# Reviewing a nanobody against ribosomal protein bS20

The nanobody covers a largely helical surface, rich in lysine and arginine, on small ribosomal subunit protein bS20 from a Gammaproteobacteria bacterium. All structures and binding effects described here come from computational prediction, not laboratory measurement.

Target sequence: MSSLSRPMANIQSAKKRSRQANSRNALKSSQRASIRTMIKSVEEAINQKDSSKAKDLFASAQKALDKLANKKVLPKNKVARQKSRLSNSIKKLG

Starting nanobody: QVQLQESGGGLVQAGGSLKLSCTASGLFSRFDDVGWFRQIARKKREFVASIDSGDGSTNYLDSVKGRFIISRDDAKNTLYLQMNSLKPEDTAVYYCAAMKTVGYIEREEDVDYWGQGTQVTVSS

Co-folded model of the target and the binder:
């Protein structure tokens, strides 16, 4: 996350917030890395043209993506875009 | 399958400007995040700037904030890095970078696709 377009309105304890953000950023980075691994598994199944496996893995990835969106680990629009891309790619497998 | 190609590098005097371009074999809008890294000598590639494919929000390496401007033109399928007020320490090979999966480009290992690089040399 860091300062990705985040407003800098946060003076109450800039030093304290920065340390809390660093700890929360490390956790969020780990969660984002985990979801990327799940998504790469879906993409590999799509690449191998294995529609059944891709659908099963996508169902799991979709649940995990929604969970991270609810936890504010990822913005809802990024999650929606990722789900749409995977769904369309699986749909093209027929 | 995705190929990224940088252009616009070269030699420039300190205080000068350069604009880098990056084109992709596929649409940039299909990546979740895109950006630029640079490699100074034999060091690890360092993050320079990124721009979100959805809402266009940007992030910059602190040392380039206010001098570099990342942008994209979806009609031309091109990512840009406008580099102003260049300093000798900006001398590096600059790489276009793309992340296909959901997330933010923060580190070298987040990048799914790399360009071949373009040399920027800033003389004093």

Numbering runs sequentially along each chain rather than following an antibody scheme. Replacements are always in the binder and are made on the parent sequence, the best design so far.

## 1. D32K

In CDR1, D32 forms salt bridges with target K78 and R81, and also meets K78 through packing and a backbone hydrogen bond. Introducing D32K lowers the predicted affinity, and no reliable binding pose emerges. Lysine probably turns attraction to this basic patch into repulsion.

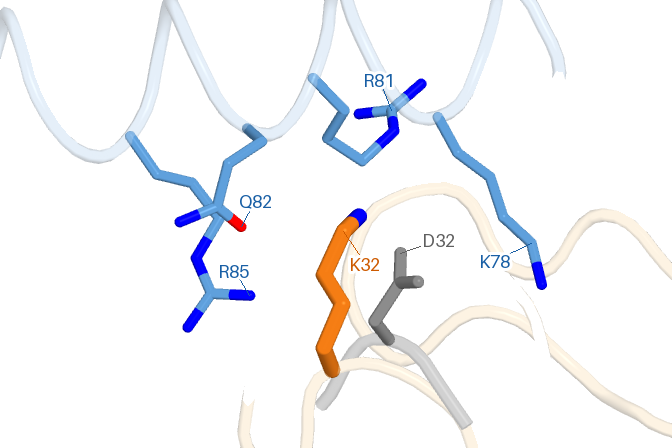
D32K beside target K78, R81, Q82 and R85, with the old side chain gray, the new one orange and target residues blue. These views use one predicted model apiece and draw its polar contacts as dashes; only those that persist from model to model count as bonds in the text.

## 2. Y104K

Y104 in CDR3 rests against target R32, P75 and K78. In predicted binding, the Y104K variant is impaired, with no dependable placement. The likely costs are losing a broad aromatic surface and adding positive charge between basic residues.

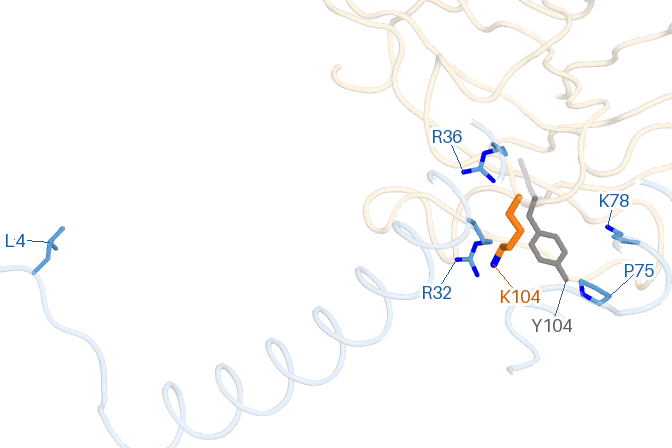
Y104K with target R32, R36, P75 and K78.

## 3. E106G

Consider E106G, which replaces a CDR3 glutamate paired with target R32. The modelled affinity falls below that of the parent sequence, and the pose becomes uncertain. Glycine cannot supply the salt bridge and may also loosen the loop.

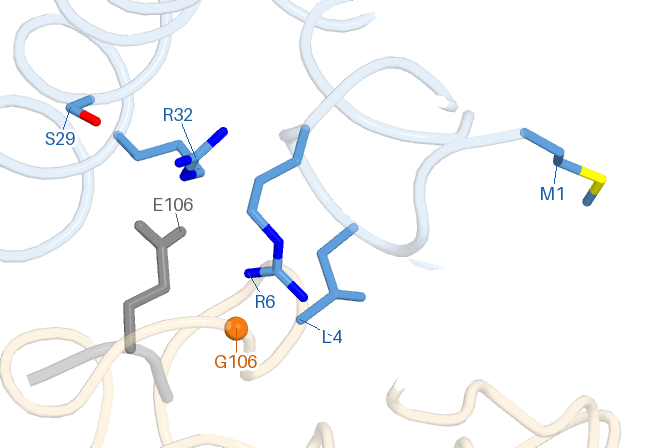
E106G near target S29 and R32.

## 4. G54D

G54 in CDR2 only grazes target R81. The G54D variant is predicted to bind far more avidly and becomes the parent sequence. Aspartate hydrogen-bonds to target N77 and bridges K78 and R81, plausibly satisfying positive charge that glycine leaves available. The pose also shifts: binder D33, S50 and S57 gain contacts with target R19, while G103 loses its backbone hydrogen bond to K78.

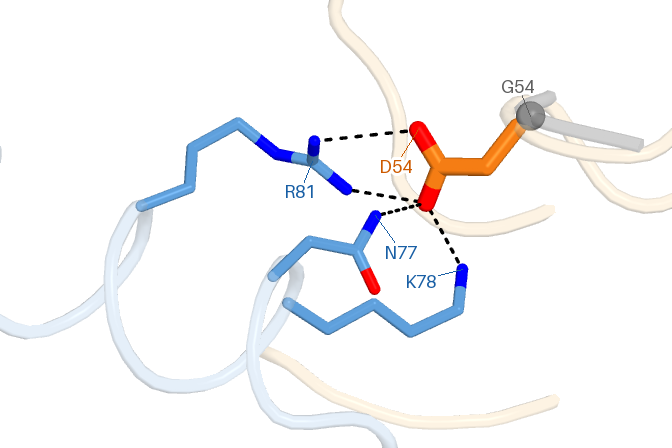
G54D with target N77, K78 and R81, the old binder overlaid on the new pose.

## 5. D32E and D52G

Binder D32 now bridges target R81 and contacts K78, while D52 in CDR2 bridges K78. Together, D32E and D52G are expected to come out behind the parent sequence. E32 forms salt bridges with target K78, R81 and R85, but G52 merely brushes R19, and backbone hydrogen bonds to R17 and R85 disappear. Losing the charge at 52 may outweigh the new pairings, though this design alone cannot separate the replacements.

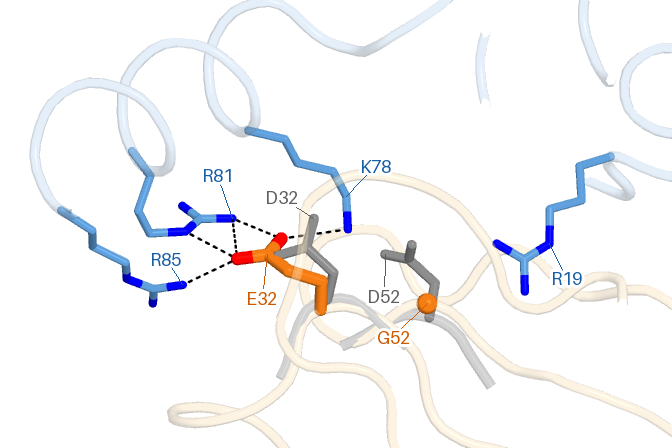
D32E and D52G with target R19, K78, R81 and R85.

## 6. R30G

R30 in CDR1 hydrogen-bonds to target R85 through the backbone. The predicted interface for R30G is about as good as before, and the parent sequence stays. Glycine keeps that bond, suggesting the arginine side chain contributes little. Binder T58 loses backbone bonds to target R17 and R19 at no evident cost.

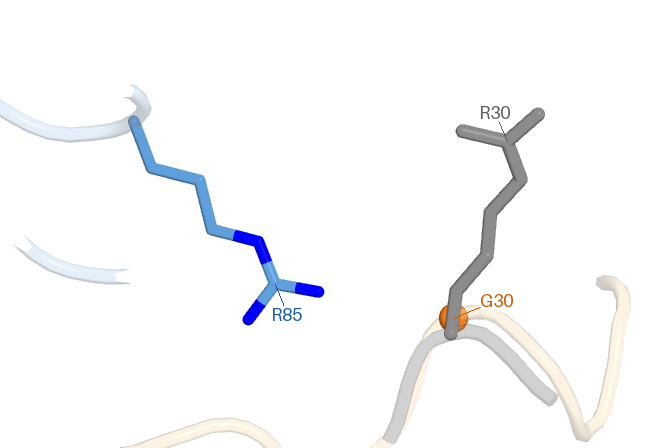
R30G beside target R85.

## 7. D32E

Here D32, which bridges target R81 and contacts K78, is replaced alone. Introducing D32E raises the predicted affinity, giving a new parent sequence. The backbone bond to K78 persists, and the extra methylene apparently lets the carboxylate reach K78, R81 and R85 together. The gain comes despite lost backbone bonds from binder T58 and K100, and it points to D52G as the liability in design 5.

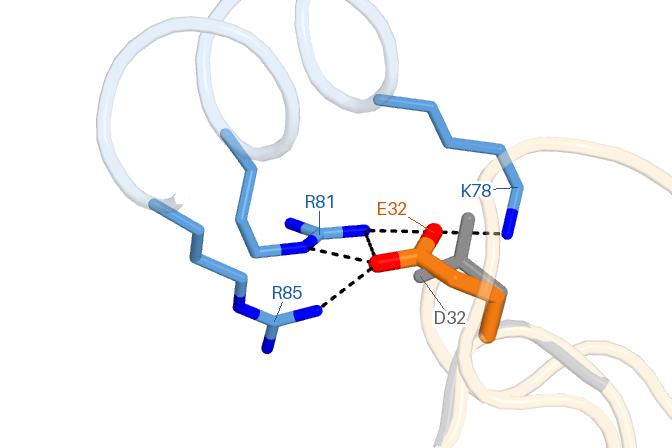
D32E with target K78, R81 and R85, the old binder overlaid on the new pose.

## 8. R30G and M99L

Binder R30 makes its backbone bond to target R85, and M99 in CDR3 lightly touches R36. Computed binding of the R30G and M99L variant is improved, so both carry forward. G30 has no stable contact, L99 still only grazes R36, and binder K100 regains a backbone bond to R85. These contacts do not clearly explain the gain. R30G was neutral on an earlier parent, but M99L has no separate test, so credit stays with the pair.

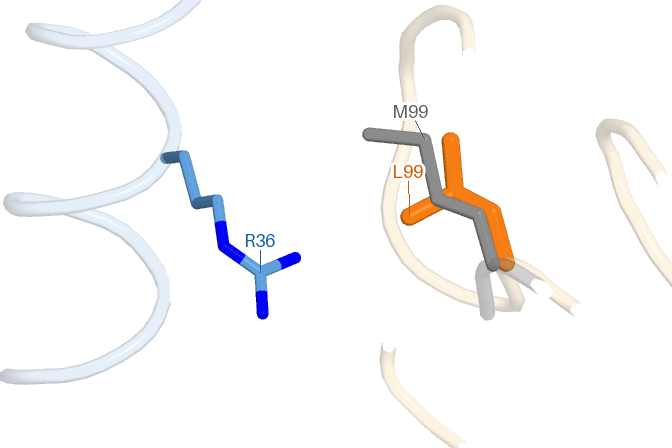
M99L beside target R36.

## 9. D54P

Consider D54P, at the CDR2 aspartate that engages target N77, K78 and R81. Relative to the parent sequence, predicted affinity drops sharply. Proline barely reaches K78 and R81, and hydrogen bonds from CDR3 to target R36 and K40 vanish, although binder D110 gains a salt bridge to R36. The missing carboxylate is the likely cause, perhaps compounded by proline's rigid backbone.

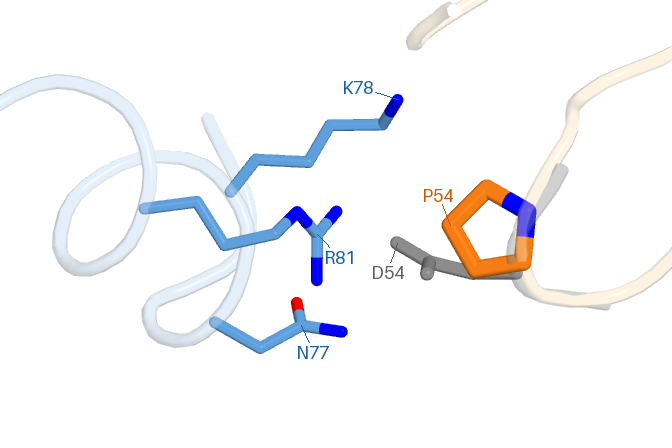
D54P with target N77, K78 and R81.

## 10. E106Q and V111Y

In CDR3, E106 bridges target R32 and both packs against and hydrogen-bonds to S29, while V111 skims R36. The E106Q and V111Y variant is expected to bind far less avidly, and it yields no trustworthy pose. Removing the charge at 106 is a plausible cause, consistent with E106G, but the bulky tyrosine could also contribute.

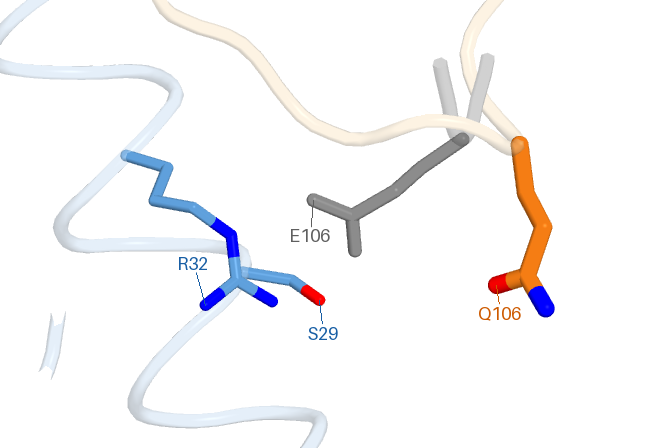
E106Q with target S29 and R32, the variant overlaid on the earlier pose.

## 11. D54Q

D54 hydrogen-bonds to target N77 and pairs with K78 and R81. By prediction, D54Q comes out far behind the parent sequence. Glutamine hydrogen-bonds to both basic residues and packs against R81, but the salt bridges and the N77 bond are gone. A neutral polar group seems a poor substitute for charge here.

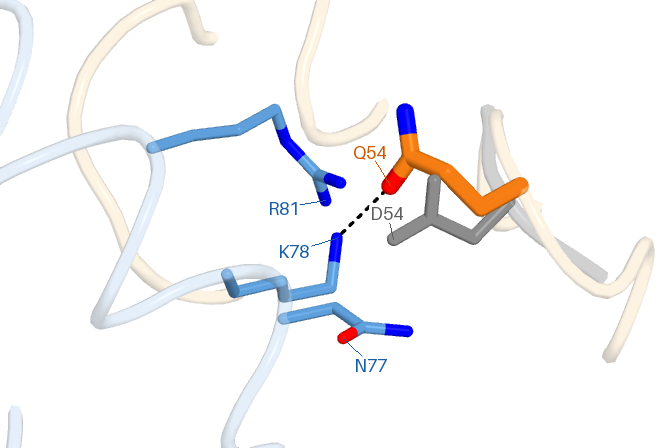
D54Q with target N77, K78 and R81.

## 12. D52E and V102W

Binder D52 bridges target K78, while V102 in CDR3 nestles against L74, K78 and Q82 and makes a backbone hydrogen bond to Q82. The modelled interface for D52E with V102W is much worse, with no convincing pose. Tryptophan may overfill the valine's site, or the longer acid may misplace its charge; the two effects are not separated.

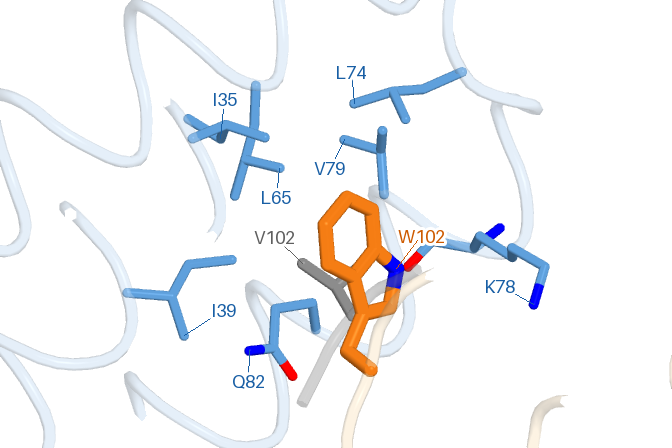
V102W among target I35, I39, L65, L74, K78, V79 and Q82.

## 13. D54G

This replacement restores the original glycine where aspartate contacts target N77, K78 and R81. Introducing D54G greatly lowers the predicted affinity. Glycine holds no lasting target contact. With flexible, rigid and polar alternatives all trailing aspartate, negative charge is the simplest explanation for the preference at 54.

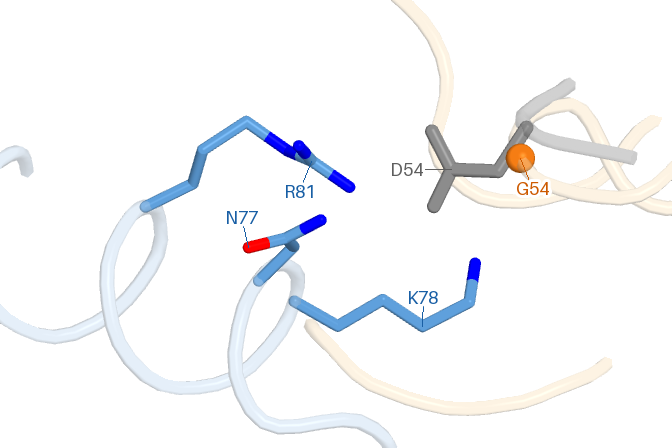
D54G with target N77, K78 and R81.

## 14. D112Y

D112 in CDR3 forms salt bridges with target R36 and K40. Predicted binding of the D112Y variant is severely impaired, and its placement is unresolved. Tyrosine removes the countercharge for both residues and may be too bulky as well.

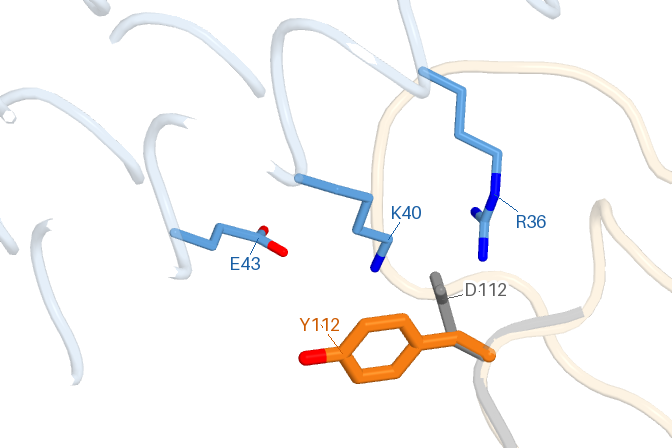
D112Y with target R36, K40 and E43, the variant overlaid on the earlier pose.

## 15. T101L

Consider T101L, at a CDR3 threonine that packs against target I39 and hydrogen-bonds to K40. The computed affinity rises, and this design becomes the parent sequence. Leucine lies against R36, I39 and K40, probably exploiting the nonpolar stems of the basic side chains along with the isoleucine.

Backbone bonds also rearrange: binder G30 and V102 gain them to target R85 and R36 respectively, while K100, E109 and D110 lose theirs. Binder R107 moves close to target R36, a potentially repulsive pairing.

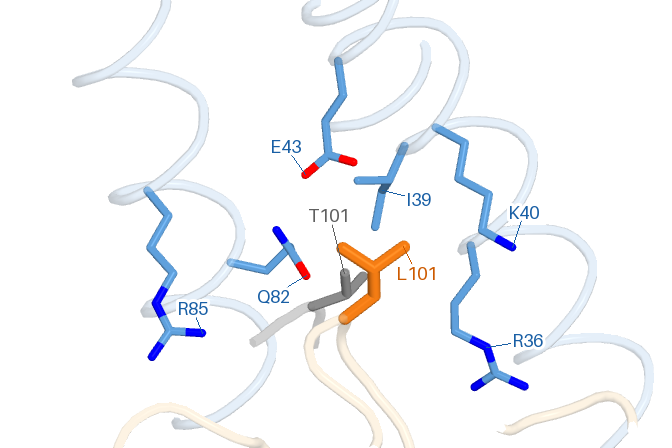
T101L with target R36, I39, K40 and E43.

## 16. D110Y

D110 in CDR3 packs against target R36 and forms a salt bridge with it. The D110Y variant is predicted to bind much less avidly than the parent sequence. The pose shifts, and tyrosine instead packs against and hydrogen-bonds to target R32. Binder E32 loses its hold on K78, and G30 its bond to R85. New salt bridges from binder D33 to K78 and D112 to R36 apparently cannot compensate.

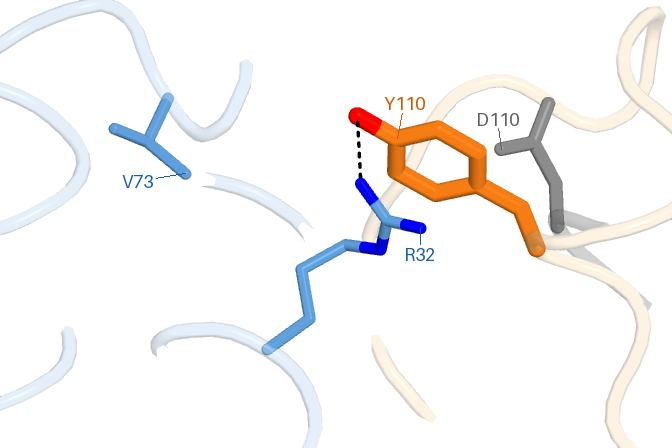
D110Y with target R32 and V73, the old binder overlaid on the new pose.

## 17. E32L and N59T

Binder E32 bridges target K78, R81 and R85, whereas N59 in CDR2 only brushes S18 and R24. E32L with N59T is expected to fall far behind the parent sequence, and no credible pose appears. Losing the acid is the likelier cause, in keeping with D32K, though N59T is not tested separately.

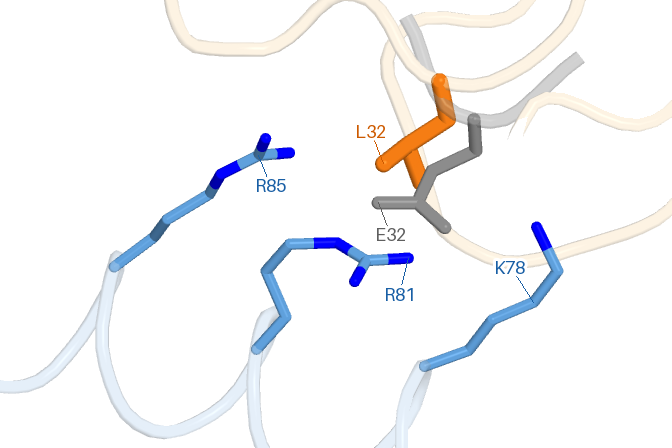
E32L with target K78, R81 and R85, the variant overlaid on the earlier pose.

## The resulting nanobody

Design 15 is the best overall, carrying R30G, D32E, G54D, M99L and T101L. Its interface is confidently modelled, and its predicted binding is far better than that of the starting nanobody.

Final sequence: QVQLQESGGGLVQAGGSLKLSCTASGLFSGFEDVGWFRQIARKKREFVASIDSDDGSTNYLDSVKGRFIISRDDAKNTLYLQMNSLKPEDTAVYYCAALKLVGYIEREEDVDYWGQGTQVTVSS

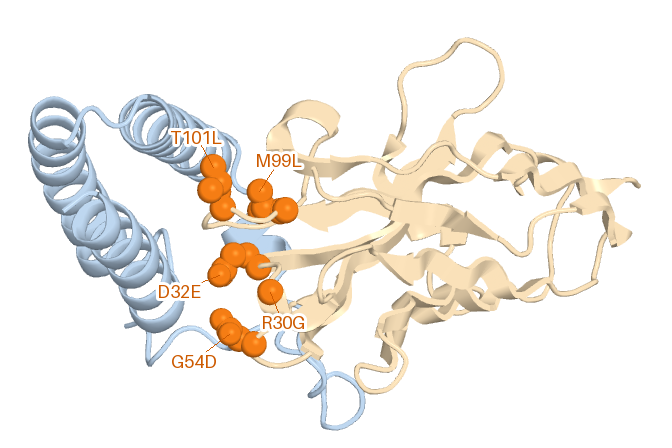
The final complex, with the target pale blue, the binder pale orange and side chains that differ from the start as orange spheres.

## What this target wants

The predictions favor acidic side chains facing the target's basic clusters. Around target K78, R81 and R85, that means aspartate at binder 54, glutamate at 32 and probably aspartate at 52. In CDR3, they favor E106 against target R32 and D110 against R36. D112 also appears worth keeping, although it is not among the final model's main contacts.

Between these charges, the models favor nonpolar packing: binder L101 against target R36, I39 and K40, V102 against L74, K78 and Q82, and aromatic Y104 against R19, R32, P75 and K78. Binder position 30 contributes through its backbone and tolerates glycine.

The predictions argue against lysine at 32 or 104, and against trading interface acids for neutral residues, even ones that hydrogen-bond. Large aromatics at 102 or 111 merit caution, though each appears only alongside another replacement.